# Mutating a minibinder against a bacterial PspA/IM30 family protein

Target, a PspA/IM30 family protein (possibly a single domain of it): MSDLDKMRKKVRKLQLRAAIAKMALQDLVEGLPGKWADIQEVAEKTQAVNAELDVAKRELASMKNLG

Starting binder, 94 residues: SLEELAGMSPAELAAARERAPQRALRGIALELLNALRDLIRETKDPGIKRTLRDLLSSSTRAINADPSSNELRAIITRMTTVMMRADDELEARQ

Backbone model:
């Protein structure tokens, strides 16, 4: 498997994790105010996944321009 | 704040704050459709590729049928579940 294919798969796995995290966050927002403690944790996880996704997307774009 | 913790761009956060929950969930589903098209293009196994094409067809129809928030959650869950399973099967065969 090429390095480009490996990075594409990394981006896709992060996209899936980000979608799940965003949906969980939306679910908690709809259930407020009783879920403030849970929403902080889920928001932190969502932000972390999105940050990883942004890095991976930039790296993938760089690889496509070189290759 | 939650908008910062979600990691969305400022423009995306502003739009999401003004939209109904269905619009936010629809946005997630549409991004998954893009990822699914890429996965289909990259998948060589004909059986897995067919499963993913069937998913794309059914998901596209469901998203375009003006789904409720709960229906959108079901669509997103199905897409992520099937796509993760397909990725795991492809990795296991390598």

The site lay along a helical stretch of the target, with a hydrophobic middle formed by L16, A19, I20 and M23. Basic R8, R12 and K13 sat at one end, acidic D27 and E30 at the other, and K22 and Q26 along the edge. The starting binder covered this surface with its helices 2 and 4.

All structures and outcomes here were computed, and none has been tested experimentally. Each candidate was compared with the parent sequence, meaning the best design up to that point.

## R73→W + M84→V

What happened to predicted binding with R73→W + M84→V was that it fell sharply. In the parent sequence, binder R73 on helix 4 formed salt bridges with target D27 and E30, while binder M84 rested against target L16. Tryptophan has no charge and valine has less reach, so either could have hurt. The candidate could not be placed reliably on the target, leaving its contacts unknown, and it was dropped.

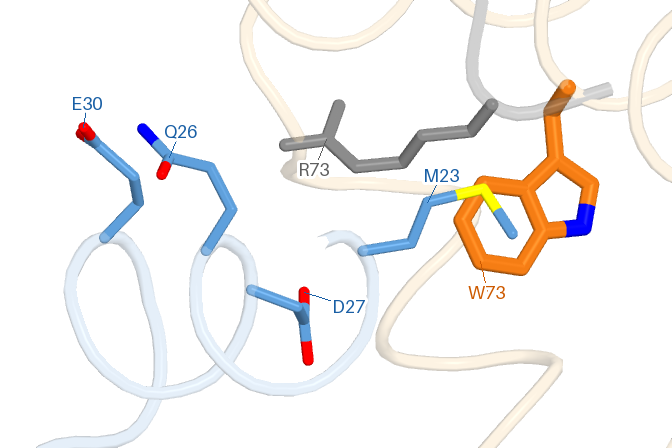
Binder R73→W near target M23, Q26, D27 and E30, with the old side chain gray, the new one orange and target residues blue. Throughout, dashed lines are the polar contacts of just the one model drawn; the text goes by what most predictions agree on, which may be fewer bonds.

## I76→K + D87→E

Once I76→K + D87→E was in place, the binder was predicted to hold the target more loosely. On helix 4, binder I76 had leaned on target M23, and binder D87 had paired with target R12. Lysine put a charge at a hydrophobic contact, while glutamate kept the acid but lengthened it. The lysine seemed the likelier problem, though no trustworthy binding geometry emerged to check that. Neither mutation was kept.

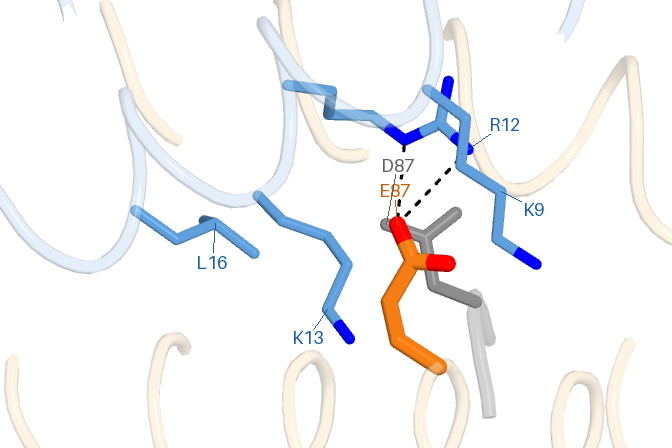
Binder D87→E with target K9, R12, K13 and L16.

## R73→Y + M83→A

Carrying R73→Y + M83→A, the binder was modelled as binding far worse than the parent sequence. Tyrosine could not supply the positive charge facing target D27 and E30, and alanine removed most of a helix 4 side chain that had covered target L16. Both losses were plausible causes, but the complex was too uncertain to interpret. The starting design remained the parent.

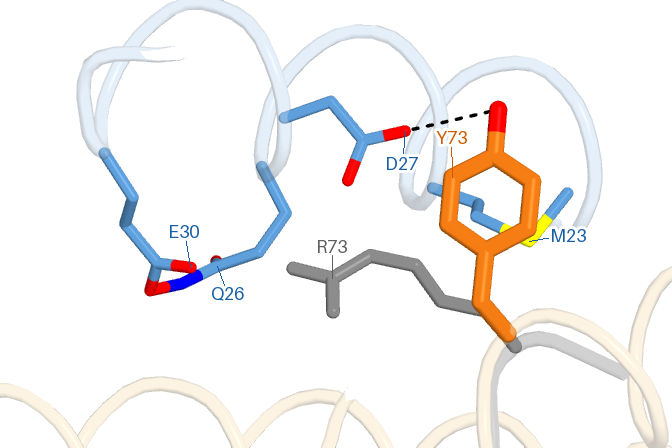
Binder R73→Y beside target M23, Q26, D27 and E30.

## M84→I

The M84→I candidate was expected to bind on par with the parent sequence. Methionine had packed against target L16, whereas isoleucine only grazed target L16 and I20. Loosening that contact cost little, which suggested that methionine had not contributed much here. The mutation was not retained.

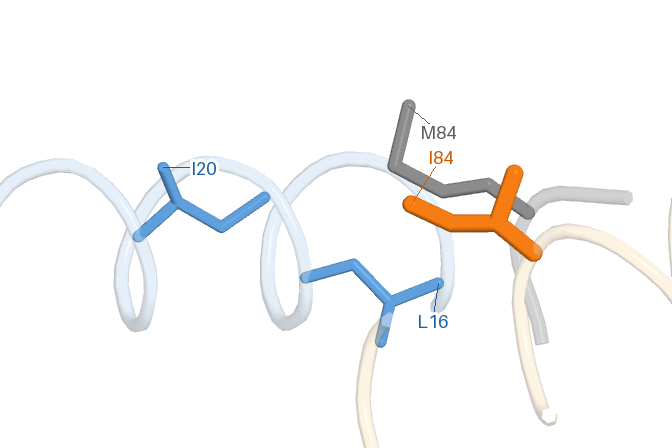
Binder M84→I with target L16 and I20.

## A35→I + L39→Q

It seemed that A35→I + L39→Q left predicted affinity higher. On helix 2, binder A35 had scarcely reached target Q15, but isoleucine lay against both Q15 and R12 of the target. Binder Q39 kept leucine's contact with target R12.

The binder also shifted, bringing its I28 onto target M23, its M84 onto target R17 and its D87 onto target K9. The larger residue at 35 may have filled a gap, and glutamine may have suited the charged surroundings, but their effects were not separated. This candidate became the parent sequence.

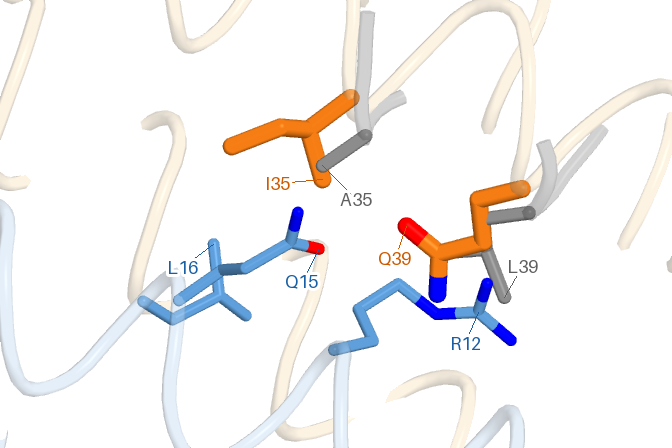
Binder A35→I + L39→Q with target R12, Q15 and L16.

## M83→V + D87→Q + Q94→Y

With M83→V + D87→Q + Q94→Y, computed binding stayed put. Binder V83 still reached target L16. Binder Q87 touched target R12 without the former salt bridge, and terminal Y94 let go of target M1. Elsewhere, binder Q39 gained a hydrogen bond to target R12 and binder E91 a salt bridge to target K13, while binder L25 and I28 came off target M23. Gains and losses may have cancelled, and the parent was unchanged.

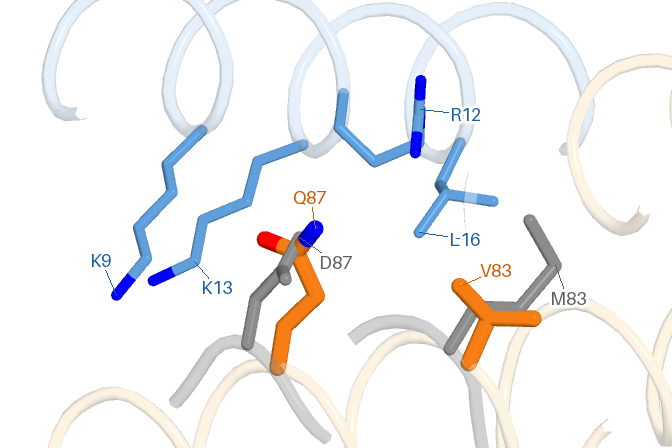
Binder M83→V + D87→Q near target K9, R12, K13 and L16.

## I28→N

Once I28→N was introduced, the modelled binder bound much more tightly. Isoleucine on helix 2 had sat against target A19, K22 and M23. Asparagine instead made a hydrogen bond to the backbone of target A19, and binder E91 picked up a salt bridge with target K13. A backbone hydrogen bond is directional and might have helped settle the helix, though the contacts alone did not account for so large a gain. N28 was carried forward.

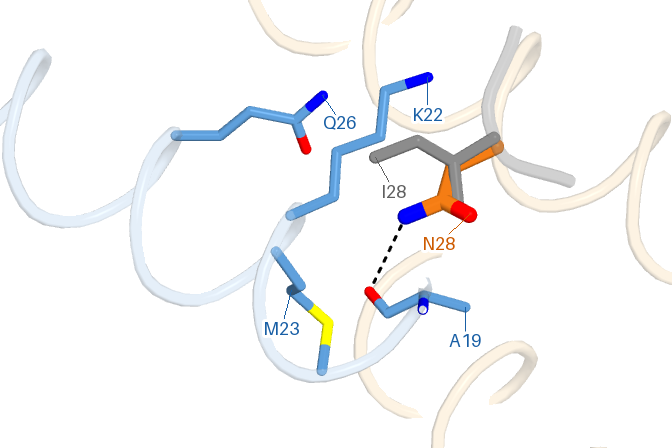
Binder I28→N among target A19, K22, M23 and Q26.

## E31→I + R73→M

Carrying E31→I + R73→M, the binder was predicted to bind far worse than the parent sequence. Binder E31 on helix 2 had only brushed target K22 in this parent, and isoleucine found no lasting contact. Binder M73 preserved arginine's packing against target M23 and D27 but lost the salt bridges to target D27 and E30. That pointed to the missing charge, although E31→I could have contributed. The pair was discarded.

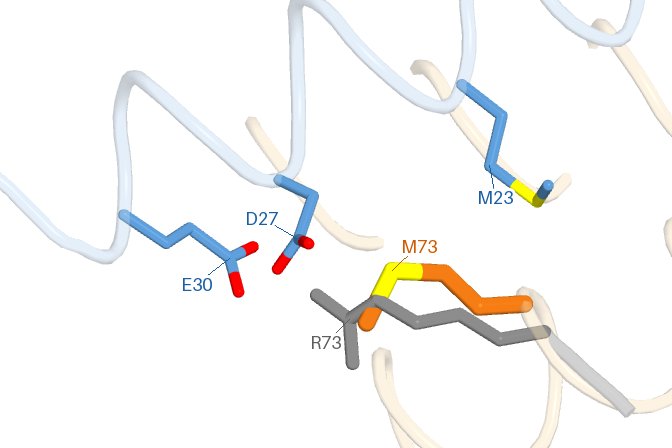
Binder R73→M with target M23, D27 and E30.

## M83→R + Q94→F

The M83→R + Q94→F candidate was expected to show much weaker binding than the parent sequence. Binder M83 had covered target L16, while binder Q94 had hardly met target M1. No dependable arrangement was obtained for the new complex. Arginine was presumably a poor match for a leucine flanked by basic residues, but it was not tested alone. Neither mutation went forward.

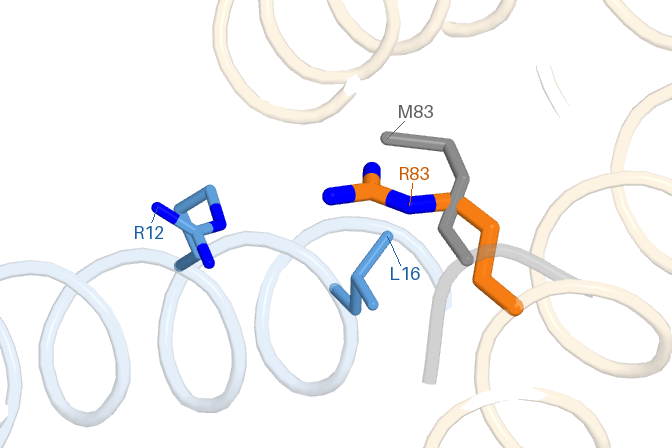
Binder M83→R near target R12 and L16.

## P21→A + N28→I + M84→F

It appeared that P21→A + N28→I + M84→F raised computed affinity. On helix 2, binder P21 had packed against target E30, whereas alanine only skimmed target Q26 and E30. Binder I28 traded the backbone hydrogen bond for renewed packing on target A19, K22 and M23. Binder F84 lay against target K13 and L16, where methionine had met L16 and R17.

Binder R17 also gained a hydrogen bond to the backbone of target E30, and binder A24 and L25 settled onto target Q26. Packing was lost between binder R73 and target D27, and between binder T80 and target L16.

Since asparagine had clearly beaten isoleucine as a single mutation, this was no evidence that the reversal itself helped. Removing proline may have let helix 2 seat differently, or the aromatic ring may have covered the target better. All three mutations entered the parent sequence.

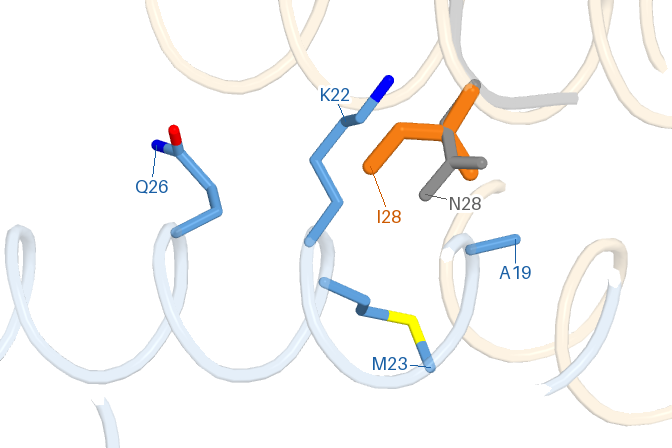
Binder N28→I with target A19, K22, M23 and Q26.

## E31→Q + R73→F + F84→M

What happened with E31→Q + R73→F + F84→M was that predicted binding dropped steeply. Binder Q31 lost the salt bridge to target K22. Binder F73 touched target M23 and D27 but could not pair with the acids. Binder M84 contacted target L16, R17 and I20 in place of K13 and L16, and binder A24 left target Q26. With so much packing still present, lost charge pairing was the likeliest explanation. The candidate was set aside.

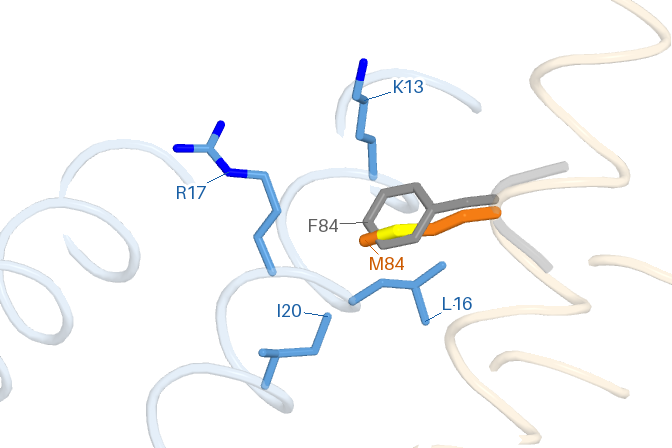
Binder F84→M beside target K13, L16, R17 and I20.

## Q39→W

Once Q39→W was made, the binder was computed to bind about as before. Tryptophan rested on target R12 as glutamine had. Binder D87 gained packing with target K13, while binder E42 lost it with target R8. The position apparently had room for a large ring without profiting from it, so Q39 stayed.

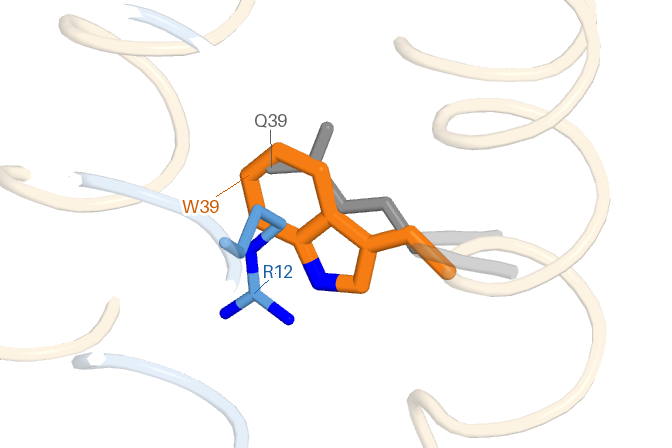
Binder Q39→W next to target R12.

## L32→W

Carrying L32→W, the binder bound far worse than the parent sequence in the prediction. Leucine on helix 2 had sat against the small target A19, and tryptophan reached target L16 as well. However, binder R17 lost its hydrogen bond to target E30, binder L25 came off target Q26, and binder R73 came off target M23. Extra bulk in the middle probably pried that end of the interface loose. L32 was kept.

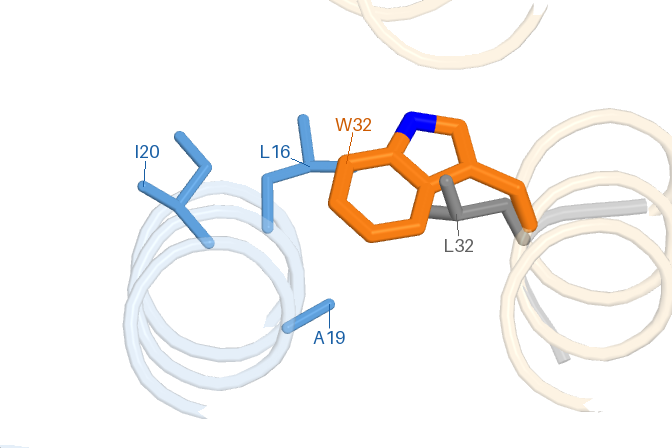
Binder L32→W with target L16, A19 and I20.

## I35→P + N64→K

The I35→P + N64→K candidate was expected to match the parent sequence in binding. Binder P35 kept contact with target Q15 but not R12, and position 64 on helix 3 had no stable target contact either way. Binder E42 gained a salt bridge to target R8, and binder T80 met target L16, perhaps compensating. Proline usually strains a helix, so this tolerance deserved caution. Neither mutation was adopted.

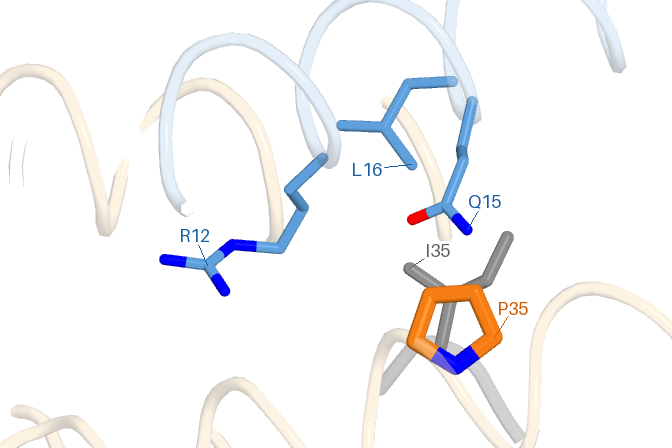
Binder I35→P near target R12, Q15 and L16.

## Q94→I

It seemed that Q94→I left modelled affinity where it was. Both side chains touched target M1 from the binder's C-terminus. Chain ends tend to be mobile, which may explain why a more hydrophobic contact added nothing. Q94 remained.

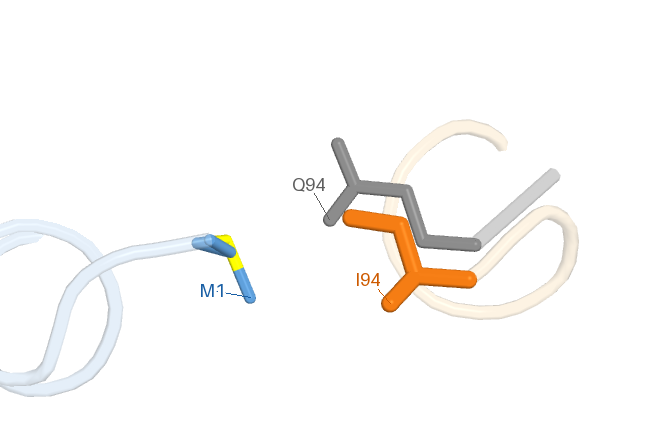
Binder Q94→I with target M1.

## T77→K + Q94→Y

With T77→K + Q94→Y, predicted binding held level. Binder T77 on helix 4 had only grazed target M23, and lysine packed against it, presumably through its hydrocarbon stem. Binder Y94 lost the contact with target M1. Either both changes were minor or they offset each other, and the parent stood.

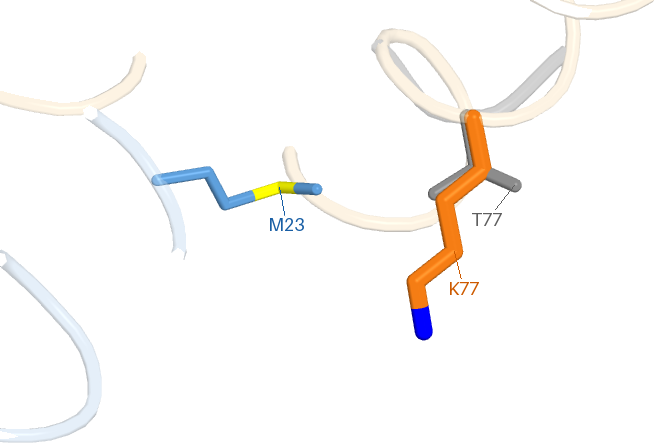
Binder T77→K beside target M23.

## R17→K + T77→M + Q94→V

Once R17→K + T77→M + Q94→V was in place, the binder was predicted to bind much as before. Binder K17 on helix 2 lost arginine's hydrogen bond to the backbone of target E30. Binder M77 made fuller contact with target M23, and binder V94 scarcely reached target M1. The added packing may have balanced the losses. These mutations were not kept.

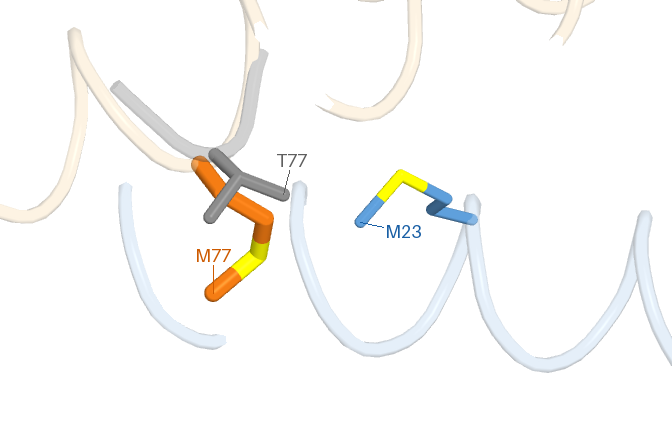
Binder T77→M next to target M23.

## The best design and what the target wants

The best design came from the P21→A + N28→I + M84→F candidate and was predicted to bind far better than the start, with a confidently modelled interface. Its net changes were P21→A + A35→I + L39→Q + M84→F.

Final binder: SLEELAGMSPAELAAARERAAQRALRGIALELLNILRDQIRETKDPGIKRTLRDLLSSSTRAINADPSSNELRAIITRMTTVMFRADDELEARQ

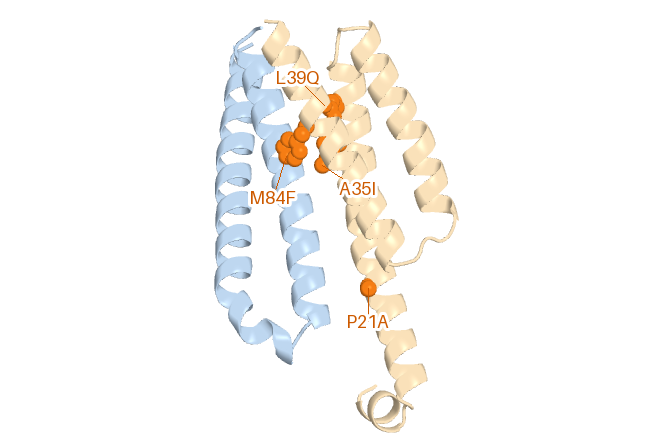
The whole final complex, with the target pale blue, the binder pale orange and side chains that differ from the start as orange spheres.

The predictions favored a binder with a hydrophobic middle and complementary charges at either end. Binder R73 faced target D27 and E30, and every candidate that replaced it fared far worse, though always alongside other mutations. At the basic end, binder E42, D87, D88 and E91 paired with target R12 and K13, although D87 was dispensable in one combination. Along the edge, binder E31 paired with target K22.

In the middle, the predictions favored binder L32 against target A19, I76 against target M23, and hydrophobic residues at 83 and 84 over target L16. Binder I35 with Q39 suited the surface around target R12 and Q15. Position 28 could either pack or hydrogen-bond to the backbone: asparagine won the only direct comparison, but was never tried with binder A21 and F84.

Changes at binder positions 77 and 94 offered no evident benefit. What the predictions argued against was tryptophan at 32 and, less directly, removing the positive charge at 73 or adding one at 76 or 83.